Client: The target is a DUF309 domain-containing protein from unclassified Caldilineaceae.

Target sequence: MPDGGLDPLSADAAEGVRLFNAGRYHAQHEAFEDAWNAEPRPVREMYQGILQIGLAFLQLQNRNRPGSIKMFGRGVPRLRPLPDVVQGVQIRRFLSESLQVFQALSDAGRRPNWSSLERDLPSVHVTEPG

Starting binder: SEIEKIIKKVAEKLKKKKDKGEEYALLVDFEGTLYMIYLEVDEKSKEGKFKLKFQKLNDDGSEEEVLETSNVEELLKEFEKKLKKLE

A model of the two together, with the target as the first chain:
């Protein structure tokens, strides 16, 4: 568990999650960058990993397959070493669902069914403290 | 074995996509190290020439180019070499 990983999401990180789940992938990146700039502890790497996956989804919406794959290659390594839940965020679930998108995008080659890929892009799920 | 199984799976996937003339990207996780293999097809080539890029992905989001080649067997040998160093 990274230092800070048992604390609640910051206000900026929570806004990043809300925007991400609204499909506002450019705006979520800005909110998570603000959270990242304000967080000195290692948990900040979670914010970078999530925002980069969000940018991969933005590139997918723009039908930019090489750009999307590149952003997956940046975000996945940042999330992969994290525990299953960090600051209430279900990291294992998000990473698993995001890798399914990556695999589908890769398997499709140069002519993806873009509408199918976009229909079910995963959300960031946050577990509420009891 | 475990390395031989990984190499066989990677070879099968790359050969299938190469034979179809299709681009591909493959993530492989082994002993805590993450690799990306790209198969790119040269659209300017009438012969359907292809290129393989083999990269190590670091936890900080940076990547290290390990190899770029047009030879699948060369990539597989270098990949196996990298995995054996992690054992």
């Amino acid at each position: 568990m990274p230092d800070g990983g048992l604390d609640p999401l910051s206000a900026d990180a929570a806004e990043g999650v809300r925007l991400f789940n609204a499909g506002r992938y450019h705006a979520q990146h800005e909110a998570f960058e603000d959270a990242w700039n304000a967080e000195p502890r290692p948990v900040r790497e979670m914010y970078q990993g999530i925002l980069q996956i969000g940018l991969a989804f933005l590139q997918l919406q723009n039908r930019n397959r090489p750009g999307s794959i590149k952003m997956f290659g940046r975000g996945v390594p940042r999330l992969r070493p994290l525990p299953d839940v960090v600051q209430g965020v279900q990291i294992r679930r998000f990473l698993s669902e995001s890798l399914q998108v990556f695999q589908a995008l890769s398997d499709a080659g140069r002519r993806p069914n873009w509408s199918s890929l976009e229909r079910d892009l995963p959300s960031v799920h946050v577990t509420e403290p009891g | 074995s475990e390395i031989e199984k990984i190499i066989k799976k990677v070879a099968e996937k790359l050969k299938k996509k190469k034979d179809k003339g299709e681009e591909y990207a493959l993530l492989v996780d082994f002993e805590g190290t993450l690799y990306m293999i790209y198969l790119e097809v040269d659209e300017k080539s009438k012969e359907g020439k292809f290129k393989l890029k083999f990269q190590k992905l670091n936890d900080d989001g940076s990547e290290e180019e390990v190899l770029e080649t047009s030879n699948v067997e060369e990539l597989l040998k270098e990949f196996e070499k990298k995995l054996k160093k992690l054992e």

Consultant: Every structure and effect I describe comes from computation, with nothing measured.

Client: Does mutating the binder's L to M at position 27 favour complex formation?

Consultant: It is strongly favoured in the predictions, and this candidate becomes the best design so far. On the binder's first strand, L27 rests against the target's F102, whereas M27 also reaches F72 and V76. The longer, flexible side chain probably fills this hydrophobic patch more completely.

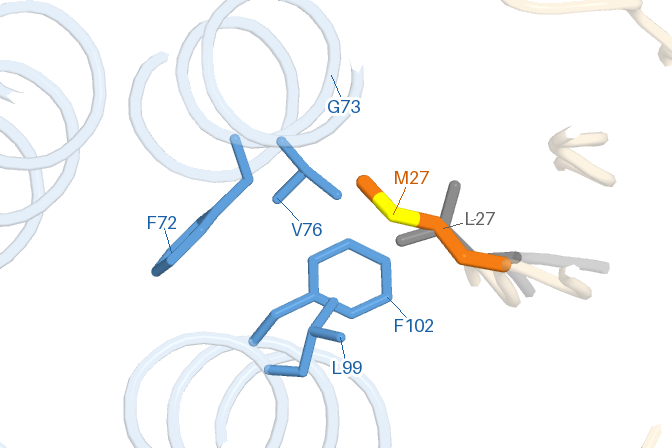
L to M at position 27 beside target F72, V76 and F102, with the old side chain gray, the new one orange and target residues blue. Throughout, dashed lines are the polar contacts of just the one model drawn; the description keeps to bonds found in a majority of the models.

Client: Keeping M27, does A to I at position 25 strengthen binding?

Consultant: No, predicted binding is much weaker. A25, on the same strand, lies against the target's I69 and F102 while its backbone hydrogen-bonds to S106. With isoleucine, the model finds no reliable placement for the binder. I infer that the strand sits too close to the target here for a larger side chain.

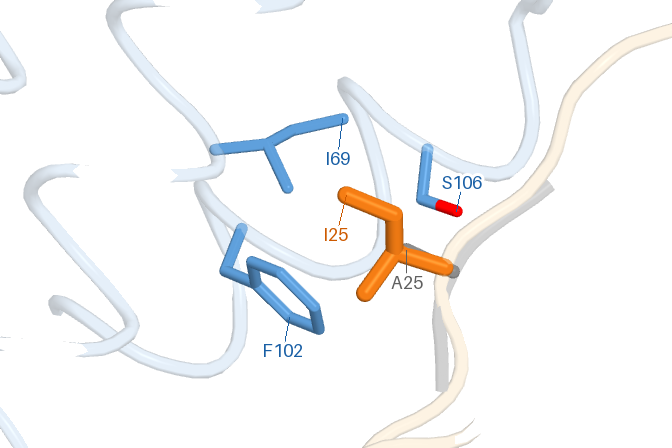
A to I at position 25, overlaid on the earlier pose, near target I69, F102 and S106.

Client: Is M to I at position 27 beneficial, detrimental or neutral?

Consultant: Highly detrimental, by prediction. I27 still touches the target's V76 and F102 but misses F72, and the binder's D29 stops packing against target R80. Isoleucine is shorter and branches near the backbone, so shape and reach seem to matter as well as hydrophobicity.

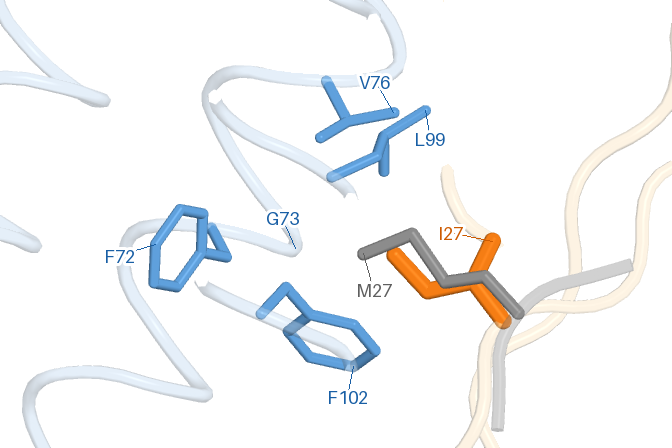
M to I at position 27, with target F72, V76 and F102.

Client: How would the binder fare with M to Q at position 27 and D to E at position 29?

Consultant: Likely far worse than the best design so far, with no dependable docking arrangement. Glutamine brings a polar amide to the hydrophobic patch that M27 covers. Further along the strand, D29 forms a salt bridge with target R80, and glutamate keeps the charge but lengthens its reach. Either mutation could be responsible.

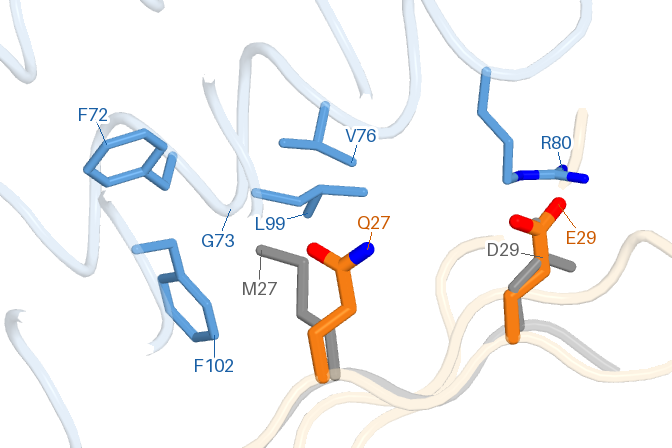
M to Q at position 27 and D to E at position 29, overlaid on the earlier pose, near target F72, V76, R80 and F102.

Client: After A to W at position 25 and L to Y at position 57, how does the binder compare?

Consultant: It is predicted to bind much worse, and its position on the target becomes uncertain. Tryptophan is very bulky for the space A25 occupies beside target I69 and F102. Tyrosine also enlarges L57, which leans on target P77 from the third strand. Crowding is plausible at both sites, and their effects cannot be separated.

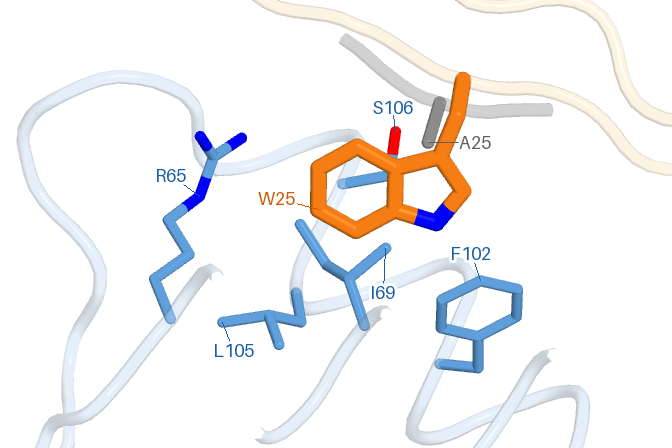
A to W at position 25, with target I69, F102 and S106.

Client: Does L to Q at position 34 raise, lower or preserve binding?

Consultant: It lowers predicted binding sharply. From the second strand, L34 packs against the target's P77 and R80, while Q34 yields no convincing complex. A proline ring and the carbon stretch of an arginine presumably suit leucine better than a polar amide.

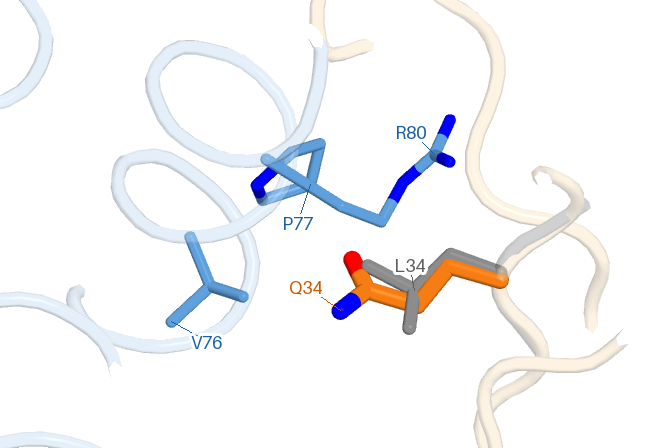
L to Q at position 34, overlaid on the earlier pose, near target V76, P77 and R80.

Client: Is the complex favoured by K to N at position 17 together with E to Q at position 23?

Consultant: It is heavily disfavoured in the model. K17, in the first helix, touches target D107 and hydrogen-bonds to its backbone, but the shorter N17 makes no lasting contact. In the following loop, Q23 keeps E23's backbone hydrogen bond to target R65 and adds contact with P66, while the binder's E22 engages target R110. Those gains evidently do not compensate. Losing the lysine's reach may be costly, though so may losing a negative charge near arginines.

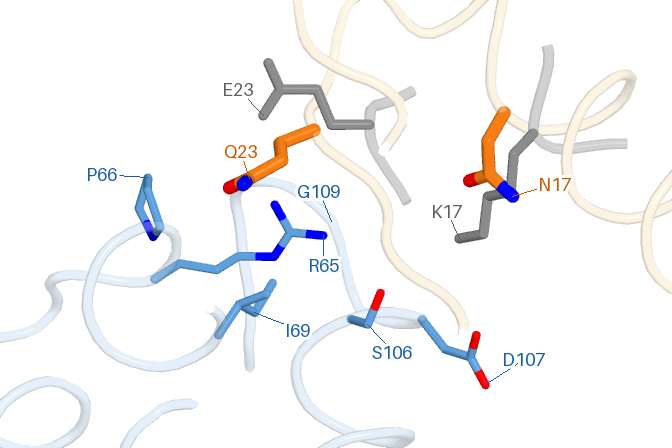
K to N at position 17 and E to Q at position 23, with target R65, P66 and D107.

Client: Does L to I at position 57 make binding stronger?

Consultant: No, the computed binding gets far weaker. Both side chains touch target P77, although elsewhere the binder's Y24 loses a hydrogen bond to target Q103. The different branching might shift how the sheet sits, but the contacts do not really explain so large a drop.

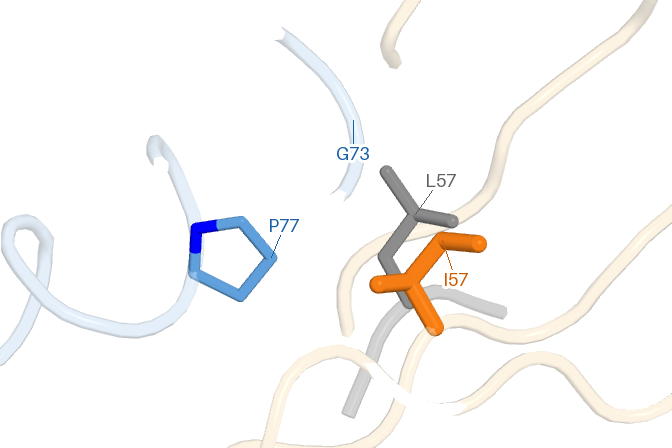
L to I at position 57, beside target G73 and P77.

Client: Which label fits K to I at position 13 with L to I at position 34?

Consultant: Severely detrimental, according to the prediction, which gives no trustworthy binding mode. K13, in the first helix, has no consistent target contact, whereas L34 sits on target P77 and R80. That makes me suspect a poor fit at position 34, but the mutation in the helix could also contribute.

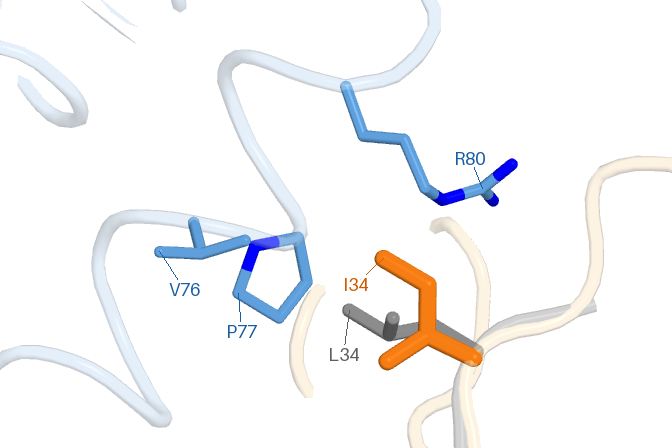
L to I at position 34, overlaid on the earlier pose, near target V76, P77 and R80.

Client: Suppose the binder carries L to F at position 34 and G to E at position 61.

Consultant: It would likely do much worse than the best design so far. F34 still meets target P77 and R80. G61, on the fourth strand, grazes target R74 and R78, but E61 engages neither despite its opposite charge. Elsewhere, the binder's K17 and Y24 lose their hydrogen bonds to target D107, and Y24 loses its bond to Q103. New links form from binder K13 to target D107 and from binder E22 to target R110, suggesting a rearranged but poorer fit.

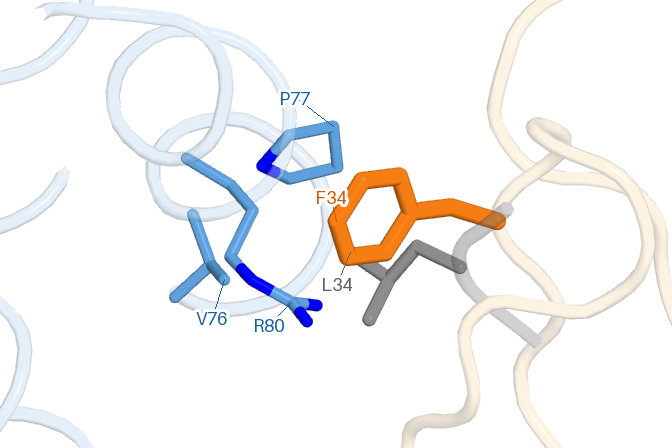
L to F at position 34, with target V76, P77 and R80.

Client: How does binding compare following L to V at position 26?

Consultant: The modelled binding is comparable, so L26 stays. This first-strand residue only brushes the target's F102 and Q103, and valine still brushes F102. The hydrogen bond from binder Y24 to target D107 disappears at little apparent cost. Position 26 seems peripheral enough to accept a smaller hydrophobic residue.

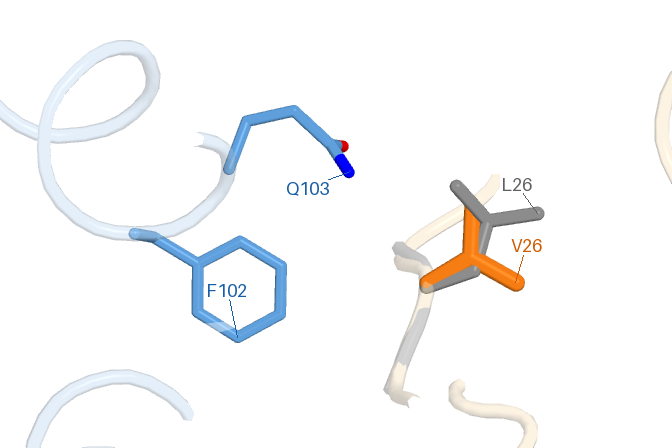
L to V at position 26, near target F102 and Q103.

Client: Does L to F at position 34, on its own, raise, lower or preserve binding?

Consultant: It lowers predicted binding greatly, and the binder has no well-defined placement. Phenylalanine is therefore damaging even without E61. Taken with the glutamine and isoleucine candidates, this suggests that the surface at target P77 and R80 wants leucine's particular size and shape.

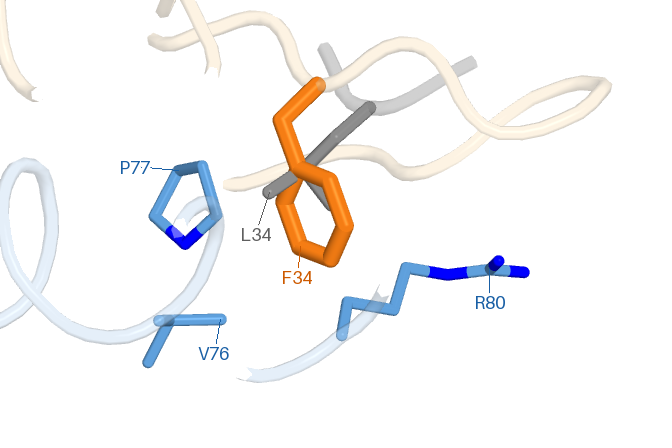
L to F at position 34 as a single mutation, beside target V76, P77 and R80.

Client: Is complex formation favoured by E to D at position 23 plus D to T at position 59?

Consultant: It is favoured in the predictions, making this the best design so far. D23 keeps the negative charge and the backbone hydrogen bond to target R65. In the loop after the third strand, D59 only skims target P77, R78, R80 and P81, whereas T59 settles against P81, perhaps because its methyl group suits the proline ring. The binder's L34 also gains contact with target V76, while M27 loses F72, so that contact is apparently not essential. Neither mutation can be credited alone.

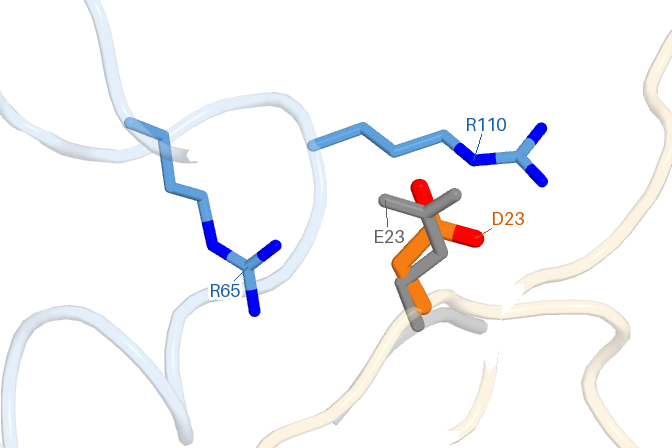
E to D at position 23, with target R65 and R110.

Client: Building on M27, D23 and T59, do D to S at position 19 and E to D at position 73 strengthen binding?

Consultant: No, predicted binding stays about the same, and neither is kept. These positions lie in the binder's first and second helices and make no sustained target contact before or after, which probably explains the tolerance. Binder A25 loses its contact with target F102 without a clear penalty.

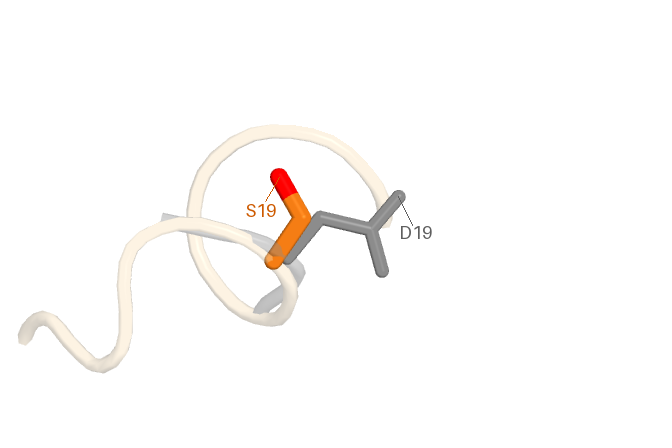
D to S at position 19, with no target residue close enough to draw.

Client: How would you label D to Y at position 29?

Consultant: Very detrimental in the prediction, with no credible docked structure. D29 pairs with the positive charge of target R80. Tyrosine removes that salt bridge and adds a large ring, and either the lost charge or the bulk could explain the result.

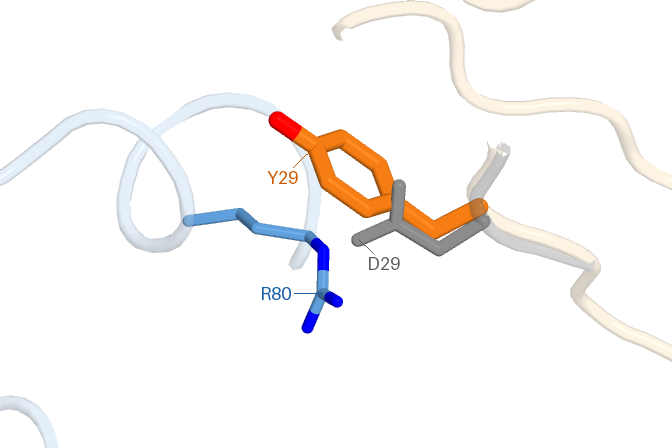
D to Y at position 29, beside target R80.

Client: Were the binder to carry E to K at position 31 and S to D at position 45, how would it fare?

Consultant: Likely on par with the best design so far, which stays unchanged. Both are loop positions with no stable target contact in either version. Even a charge reversal seems to matter little there.

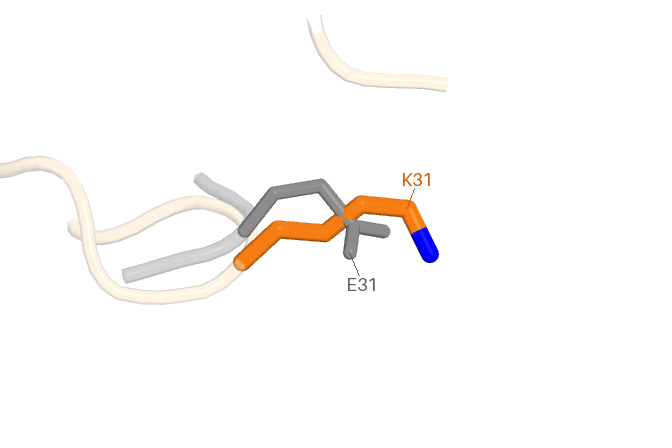
E to K at position 31, with no target residue near enough to show.

Client: Following L to G at position 26 and E to L at position 43, how does it compare?

Consultant: It is expected to bind far worse, and the model cannot place it with confidence. L26 only skirts target F102 and Q103. E43, in a loop, forms a salt bridge with target R110 in the starting design but has no regular contact in the best design so far. Lost contacts therefore explain little. Since valine is tolerated at position 26, glycine may loosen the strand carrying A25 and M27, though an exposed leucine at position 43 could also hurt.

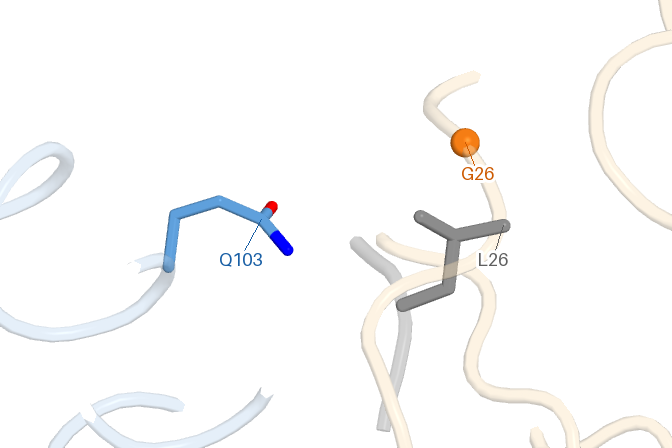
L to G at position 26, overlaid on the earlier pose, near target Q103.

Client: Which design is best overall?

Consultant: The one with L to M at position 27, E to D at position 23 and D to T at position 59. Its interface is confidently modelled, and it is predicted to bind far better than the starting design.

Final sequence: SEIEKIIKKVAEKLKKKKDKGEDYALMVDFEGTLYMIYLEVDEKSKEGKFKLKFQKLNTDGSEEEVLETSNVEELLKEFEKKLKKLE

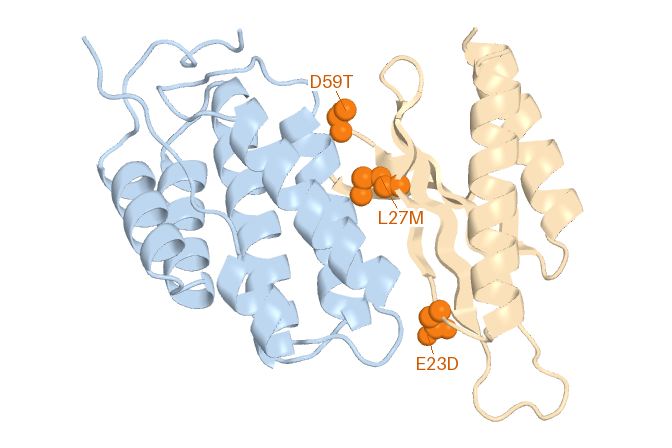
The final complex, with the target pale blue, the binder pale orange and the side chains changed from the start as orange spheres.

Client: What does this target want from a binder?

Consultant: The predictions favour a sheet fitted closely against the target's helices. Its hydrophobic centre uses a small A25 against target I69 and F102, a flexible M27 against V76 and F102, and leucines at positions 34 and 57 against P77. The binder's M36 and Y38 add packing on target F102 and I69, though neither is varied here.

Around that centre, the predictions favour a short acidic D29 for target R80 and, as a pair, D23 near target R65 and T59 on P81. The modelled rim also links binder K17 to target D107, binder Y24 to target Q103 and D107, binder D60 to target R78, and binder E63 to target K70.

They argue against bulk at position 25, isoleucine at 27 or 57, tyrosine at 29, and polar or differently shaped residues at 34, with glycine at 26 also suspect. Positions 19, 31, 45 and 73 tolerate the mutations tried, but at the centre even a swap between similar hydrophobic residues can carry a large predicted cost.